# Edits to a minibinder against a cysteine-rich CPCC domain-containing protein

The target was a cysteine-rich CPCC domain-containing protein from Hyphomonadaceae.

Target sequence: MFKRSTCQCCRLPTLLSSDGFEPCTVCGWDDTRLEDGLTPETAREHLLQNGPANQTAETALSNPARMELIAYAMSVLNGHEKLDSALLESLLLADEMAQDF

Starting binder sequence: HHHHHYSEEEREIAREIYFIMLDIFYDEIQYLKQQGVDGEVLRELVEMMIEFFQEFYEEYIKPN

The predicted pose of the binder on its target:
């Protein structure tokens, strides 16, 4: 099982501990956004209103693992489901494995 | 869709098994990539993995 850190924006345990500078795979947040004048709180409000900024319809259609991950993450963030780390981890790993196929 | 009611202790055991199986599947996918298995085959395996783990979660881990 991978050890994950919590993203400041979406507050899900999505971050790999060895890569503090890569964007969160769910919401796209990384600390360089602070240089753009964004806070995690403002970015989270945008995420809840509009969904992940790095998601496109063509990307979702071509990557079912990506679609399932985002759907679950948003259902948790909107309060429709309780976070379960086991389910999240399987979806995170499926998305990661599928990225280079 | 039959949901068996398991105790909290039983659900914790199932959760441990879940993560063990997940590590095994992850390692197997990485091994198959290393062996040159076609990306479309690997994608199908990952989709089957998602289904399997969601069903396992629903049946054995999800609280009542």
């Amino acid at each position: 099982m991978f050890k994950r850190s919590t993203c400041q924006c979406c507050r899900l345990p999505t971050l790999l501990s060895s890569d503090g500078f890569e964007p969160c795979t769910v919401c796209g947040w990384d600390d360089t956004r602070l240089e753009d004048g964004l806070t995690p709180e403002t970015a989270r409000e945008h995420l809840l209103q509009n969904g992940p900024a790095n998601q496109t319809a063509e990307t979702a259609l071509s990557n079912p693992a990506r679609m399932e991950l985002i759907a679950y993450a948003m259902s948790v963030l909107n309060g429709h489901e309780k976070l379960d780390s086991a389910l999240l981890e399987s979806l995170l790993l499926a998305d990661e494995m599928a990225q280079d196929f | 869709h039959h949901h068996h009611h398991y105790s909290e202790e039983e659900r914790e055991i199932a959760r441990e098994i879940y993560f063990i199986m997940l590590d095994i599947f992850y390692d197997e996918i990485q091994y198959l990539k290393q062996q040159g298995v076609d990306g479309e085959v690997l994608r199908e395996l990952v989709e089957m993995m998602i289904e399997f783990f969601q069903e396992f979660y629903e049946e054995y881990i999800k609280p009542n």

All structures and binding outcomes described here were computational predictions, and none was measured experimentally.

## The binder's two helices

The first trial applied E47R + M49L to the starting design, which served as the template. On the binder's second helix, Glu47 lay against the target's Pro64, and Met49 against its Ala94 and Met97. Introducing the pair brought a decline in predicted binding. The variant could not be placed reliably, so its contacts were unknown. Arginine may have been ill suited to a nonpolar proline, or branched leucine may have fitted less well than flexible methionine.

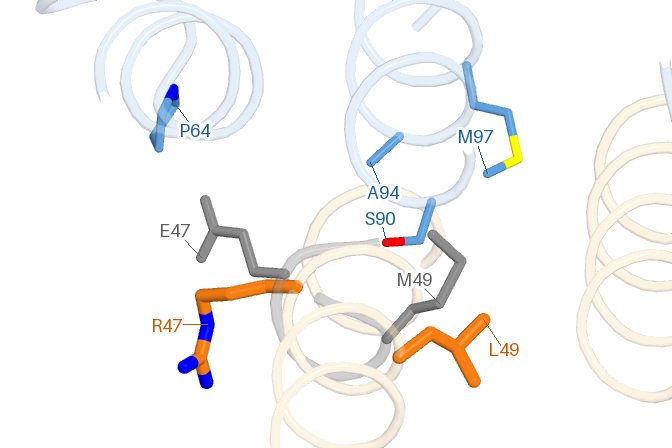
E47R + M49L near the target's Pro64, Ala94 and Met97, with old side chains gray, new ones orange and target residues blue. These views use one predicted model apiece and draw its polar contacts as dashes; the text counts only contacts that most of the models share.

Y26M + R43E replaced Tyr26, which covered the target's Leu93 and Met97 from the first helix, and Arg43, which rested on its Phe101 from the second. Relative to the template, the edits weakened the predicted association and left no dependable pose. Losing the broad ring could have mattered, as could placing a negative charge near the target's acidic tail.

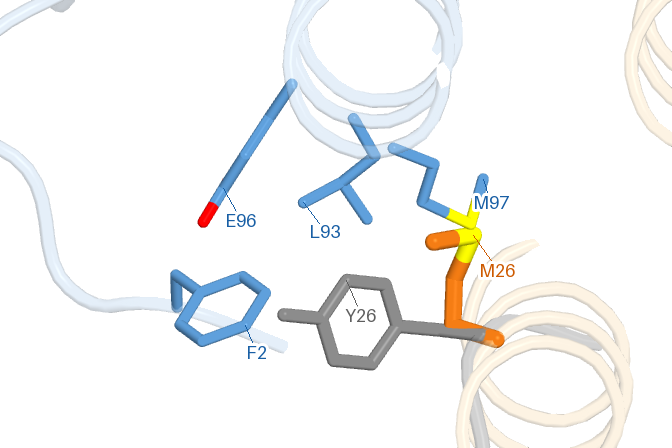
Y26M near the target's Leu93 and Met97, with the variant superimposed on the template's pose.

Y26I + M49I altered two binder residues that shared the target's Met97, with Tyr26 also touching Leu93 and Met49 also touching Ala94. The computed result was a regression from the template, with an uncertain binding position. Isoleucine is hydrophobic but branches close to the backbone, and it may have lacked the reach of either original residue.

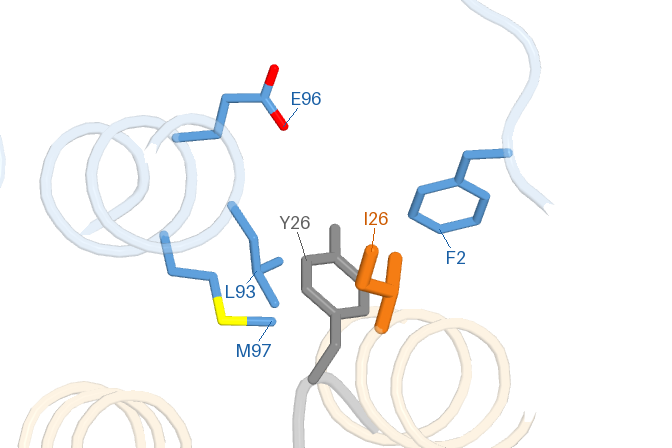
Y26I beside the target's Phe2, Leu93, Glu96 and Met97.

In F19H + L42I, the binder's Phe19 had met the target's Met1, Ala86 and Glu89, and Leu42 had met its Phe101. As modelled, the edits appeared to impair binding. No trustworthy complex emerged. A smaller, more polar ring may have covered Met1 and Ala86 poorly, although the reshaped side chain at position 42 could also have contributed.

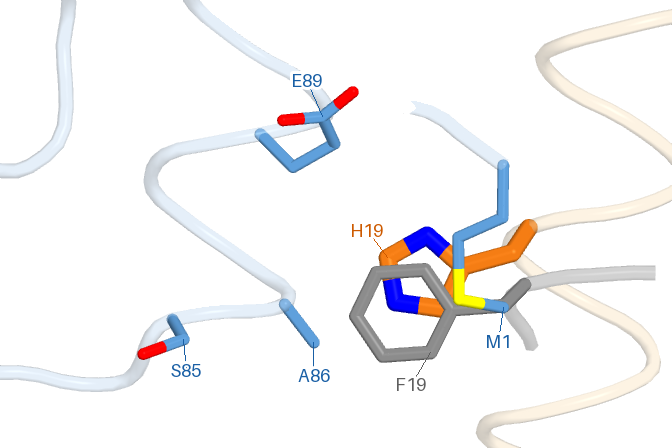
F19H beside the target's Met1, Ala86 and Glu89.

R43F + F53I changed Arg43, next to the target's Phe101, and Phe53, which only grazed its Ser90. Predicted binding declined, and the variant's placement was unresolved. Offering Phe101 an aromatic neighbor was therefore not sufficient in this pairing, perhaps because removing the ring at position 53 disturbed the binder's own packing.

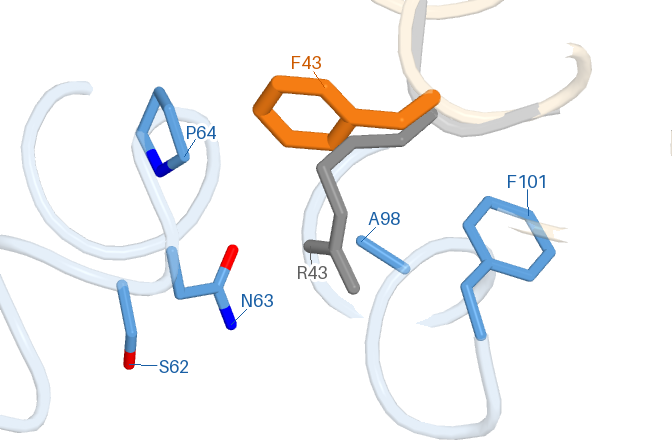
R43F near the target's Pro64, Ala98 and Phe101, with the variant overlaid on the template's pose.

## Around the target's Asp84 and Phe101

R15T + Q54V replaced Arg15, which formed a salt bridge with the target's Asp84, and Gln54, which lightly touched its Glu68, Leu87 and Leu91. The modelled association was weaker than the template's, and no pose was convincing. Short, neutral threonine cannot make a salt bridge, a plausible cost, though valine's share was not separated.

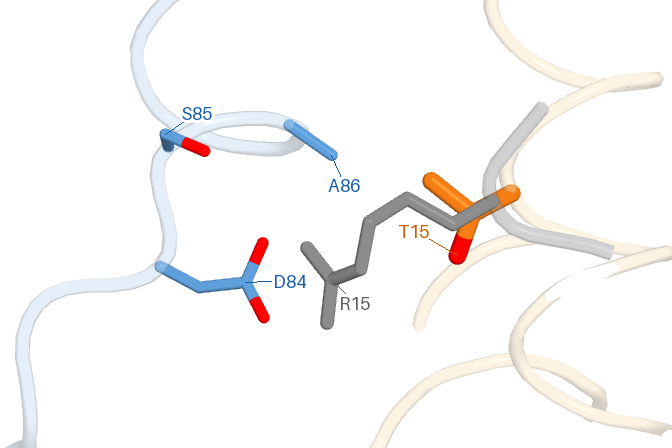
R15T near the target's Asp84, Ser85 and Ala86.

Q54F + Y57W enlarged that same Gln54 together with the binder's Tyr57, which lay against the target's Asp84 and Leu87. The prediction was a step back from the template, without a reliable arrangement of the chains. Two bulkier side chains about a helical turn apart may have crowded the surface around Leu87.

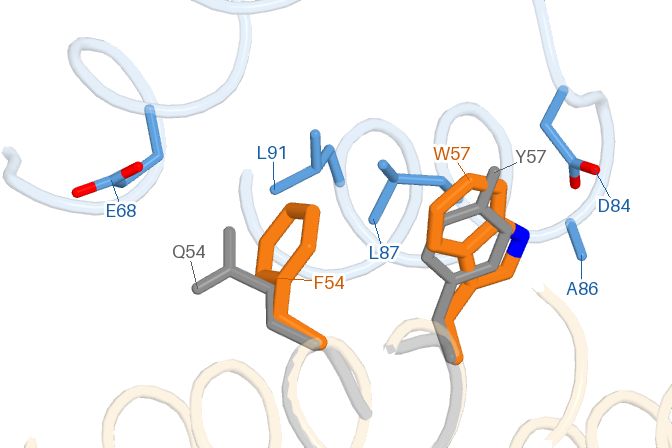
Q54F + Y57W near the target's Glu68, Asp84, Leu87 and Leu91, with the variant superimposed on the template's pose.

K33V + G39L concerned the target's Phe101, which the binder's Lys33 leaned on and Gly39 merely brushed. The edits appeared to impair modelled binding, and the complex was poorly defined. Valine lacked lysine's reach and charge, while leucine added bulk near the target's tail. Either could have been responsible.

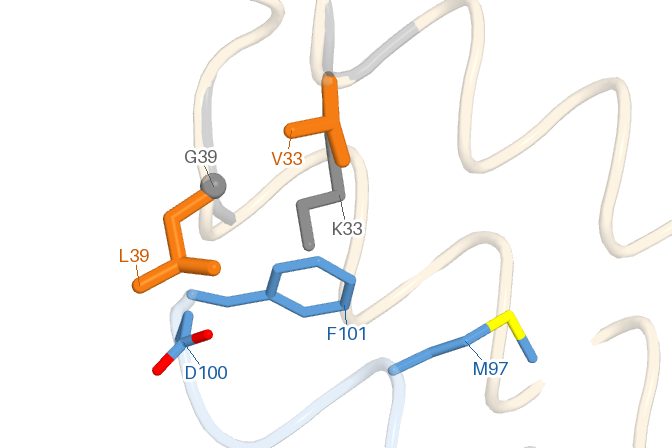
K33V + G39L near the target's Met97, Asp100 and Phe101, with the variant overlaid on the template's pose.

I20E + L42G changed Ile20, which had no consistent contact with the target, and Leu42, which lay against its Phe101. Introducing them brought a large improvement in predicted binding, and the variant became the template. Glu20 remained away from the target, Gly42 only skimmed Phe101, and the binder's Arg43 and Val46 also eased away from that ring. Meanwhile, the binder's Tyr26 gained packing and a hydrogen bond with the target's Glu96, and Lys33 bonded to the Glu96 backbone. Removing leucine may have let the target's tail settle differently, but Glu20 could have helped indirectly, and neither edit was tested alone.

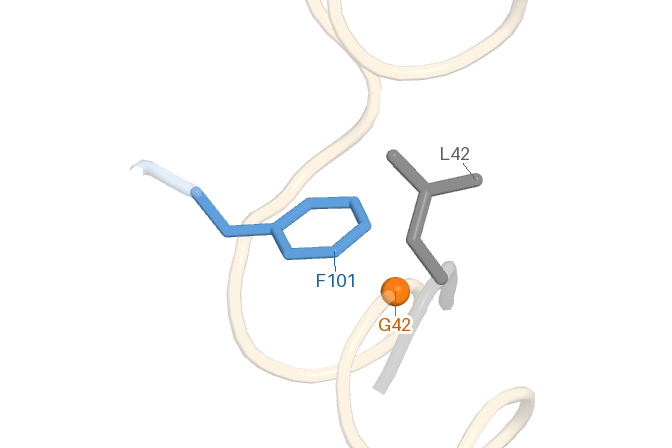
L42G beside the target's Phe101.

## The target's chain ends and their neighbors

On this template, F19T + F25W replaced Phe19, which spanned the target's Met1, Ala86 and Glu89, and Phe25, at the fringe of its Met97. The predicted association weakened greatly. Thr19 retained only Met1, Trp25 came no closer to Met97, and the binder's Tyr18 lost its hydrogen bond to the target's Ala86 backbone. As with the earlier histidine, a large nonpolar ring seemed hard to replace at position 19.

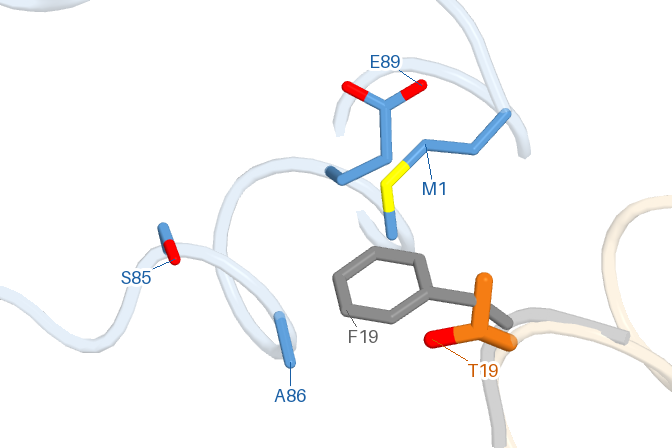
F19T beside the target's Met1, Ala86 and Glu89.

R15L + K33L replaced Arg15, the partner of the target's Asp84, and Lys33, which now bonded to the backbone of the target's Glu96, Met97 and Gln99 while lying along Met97 and Phe101. The computed result was a severe regression, with no credible pose. Leucine can make neither a salt bridge nor side-chain hydrogen bonds, so polar anchors were probably lost at both ends of the interface.

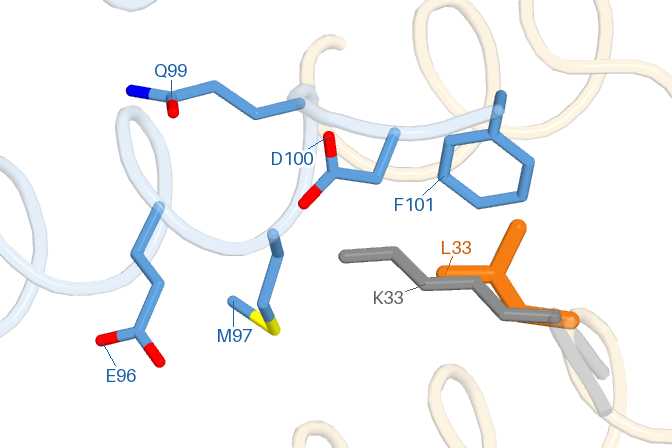
K33L near the target's Glu96, Met97, Gln99 and Phe101, with the variant superimposed on the template's pose.

R43Q + E47M changed Arg43, by now only in light contact with the target's Ala98 and Phe101, and Glu47, still against its Pro64. The edits appeared to enhance modelled binding and were carried into the template. Gln43 rested on the target's Ala98 and bonded to its backbone, while Met47 covered Pro64 and Ala65. The binder's Ile50 gained contact with the target's Glu68 and Leu91, although hydrogen bonds from Lys33 to the Glu96 backbone and from Gln54 to Glu68 disappeared. Methionine plausibly suited the nonpolar patch better than charged glutamate or arginine, and glutamine could donate a backbone hydrogen bond that glutamate and phenylalanine could not. Their separate contributions remained unknown.

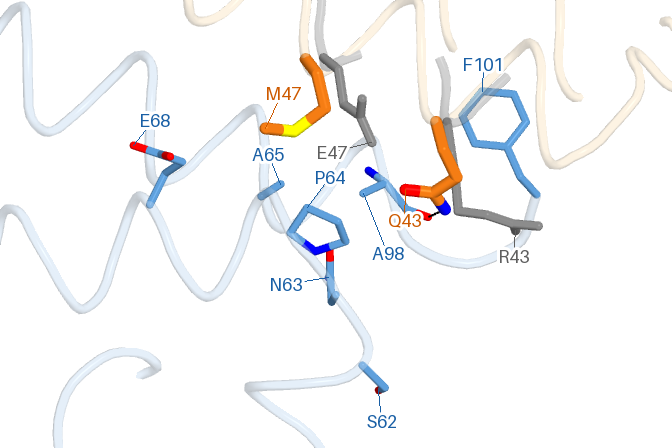
R43Q + E47M near the target's Pro64, Ala65, Ala98 and Phe101.

K33Q + Y57L was made on the updated template. Lys33 bonded to the backbone of the target's Met97 and Gln99 and touched Met97 and Phe101, while Tyr57 bonded to its Asp84 and lay against Leu87. Predicted binding fell sharply, and the binder could not be positioned with confidence. Glutamine, like valine and leucine before it, lacked lysine's length and positive charge, which may suit the carbonyls at the end of the target's helix. Leucine at position 57 also removed the hydroxyl available to Asp84.

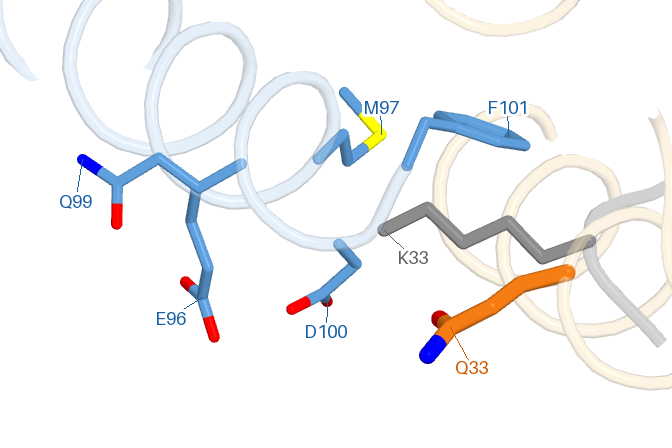
K33Q near the target's Met97, Gln99 and Phe101.

Y26H + G42V replaced Tyr26, which touched the target's Phe2, Leu93, Glu96 and Met97 and bonded to Glu96, and Gly42, at the edge of its Phe101. Relative to the template, the predicted association weakened. His26 kept only Met97. Val42 made firmer contact with Phe101, but the binder's Ile29 lost that ring, and its Gln43 and Val46 stopped pressing against the target's Ala98. Histidine was probably too small to replace tyrosine, and renewed bulk at position 42 may have shifted the target's tail.

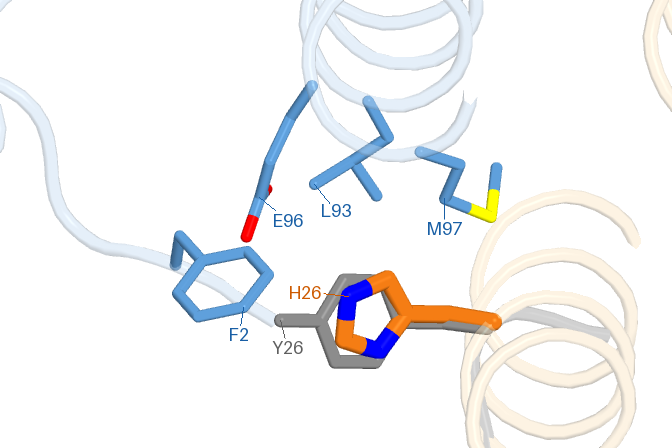
Y26H beside the target's Phe2, Leu93, Glu96 and Met97.

## Along the binder's first helix and loop

L22Y + V37I enlarged Leu22, seated among the target's Glu89, Ser90 and Leu93, and Val37, a loop residue in marginal contact with its Phe101. The computed outcome was far poorer than the template's, and no pose could be trusted. Tyrosine may have been too large for this central position, although the loop edit could not be excluded as a cause.

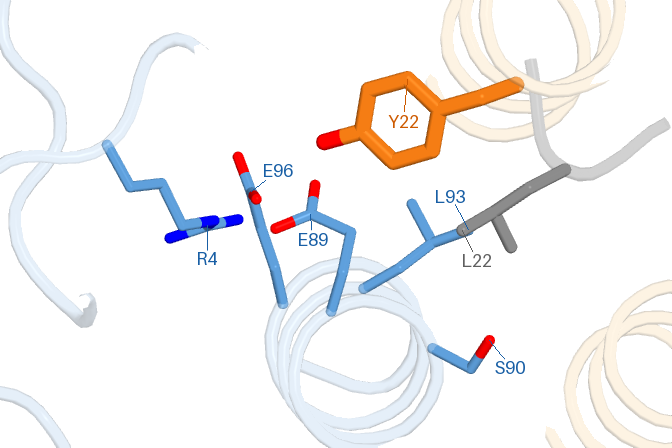
L22Y near the target's Glu89, Ser90 and Leu93.

R15I + I29W replaced Arg15, paired with the target's Asp84, and Ile29, which rested on its Met97 and Phe101. The edits appeared to impair modelled binding severely, leaving the complex unresolved. Like threonine and leucine, isoleucine could not sustain the salt bridge, and tryptophan may also have crowded the target's tail.

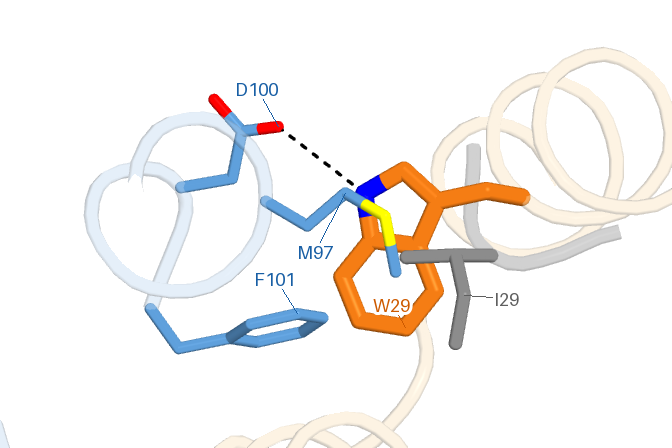
I29W near the target's Met97, Asp100 and Phe101.

Y18G + V37Q changed Tyr18, which lay over the target's Ala86 and Ser90 and bonded to Ser90 and the Ala86 backbone, together with the peripheral Val37. Introducing them brought a steep decline in predicted binding, with no settled placement. Glycine removed both ring and hydroxyl and may have loosened the helix, a likelier cause than the loop edit.

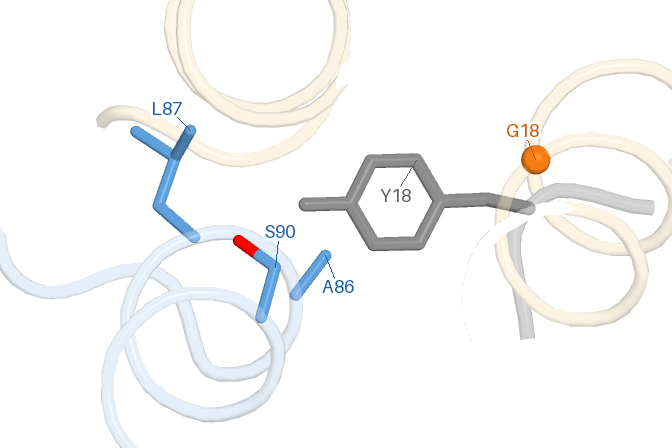
Y18G near the target's Ala86, Leu87 and Ser90, with the variant overlaid on the template's pose.

Y18F + L22I made subtler changes to Tyr18, with its hydrogen bonds to the target's Ala86 and Ser90, and to Leu22, which met the target's Glu89, Ser90 and Leu93. The predicted association was much weaker than the template's. The binder's Phe18 touched Ala86, Leu87 and Ser90 but made no hydrogen bonds, Ile22 lost Glu89, and Phe53 slipped away from Ser90. Tyrosine's hydroxyl and leucine's exact shape may both have mattered.

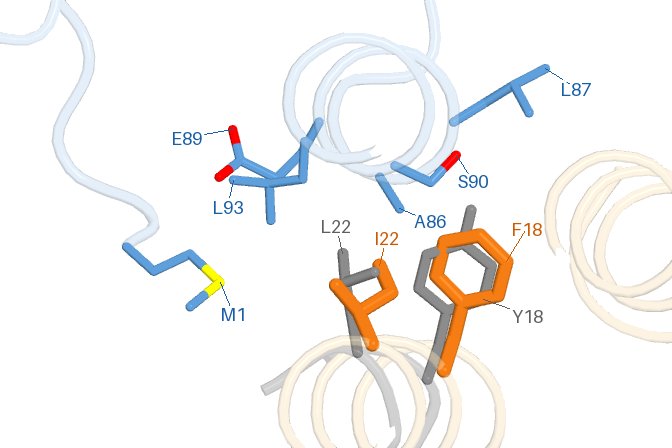
Y18F + L22I beside the target's Ala86, Leu87, Glu89, Ser90 and Leu93.

## What the target favored

The best design carried I20E + L42G + R43Q + E47M. It had a confidently modelled interface and was predicted to bind far better than the starting design.

Final binder sequence: HHHHHYSEEEREIAREIYFEMLDIFYDEIQYLKQQGVDGEVGQELVMMMIEFFQEFYEEYIKPN

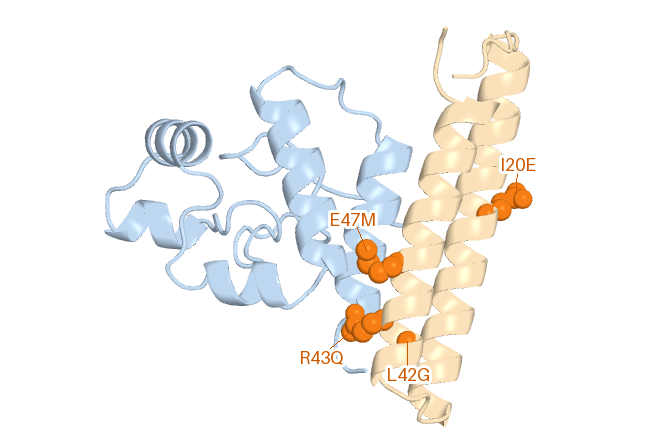
The final complex, with the target pale blue, the binder pale orange and side chains that differ from the start as orange spheres.

Because every trial paired two edits, preferences at single positions remained inferences. The predictions favored a hydrophobic face along the target's helix from Ala86 to Ala98, supplied by the binder's Phe19, Leu22, Tyr26, Ile29, Val46, Met49 and Ile50. They favored polar anchors around it: Arg15 and Tyr57 for the target's Asp84, Tyr18 for Ala86 and Ser90, Tyr26 for Glu96, and Lys33 for the backbone of Met97 and Gln99. On the binder's second helix, they favored glycine at 42, a neutral hydrogen-bond donor at 43 for the target's Ala98, and a flexible nonpolar side chain at 47 for its Pro64 and Ala65. Glutamate at binder position 20 accompanied the largest predicted gain, though no contact explained it.

The changes to avoid, by the same predictions, were removing the binder's positive charge at 15 or 33, replacing its tyrosines at 18, 26 or 57, shrinking Phe19, reshaping Leu22 or Met49, and adding bulk beside the target's Phe101.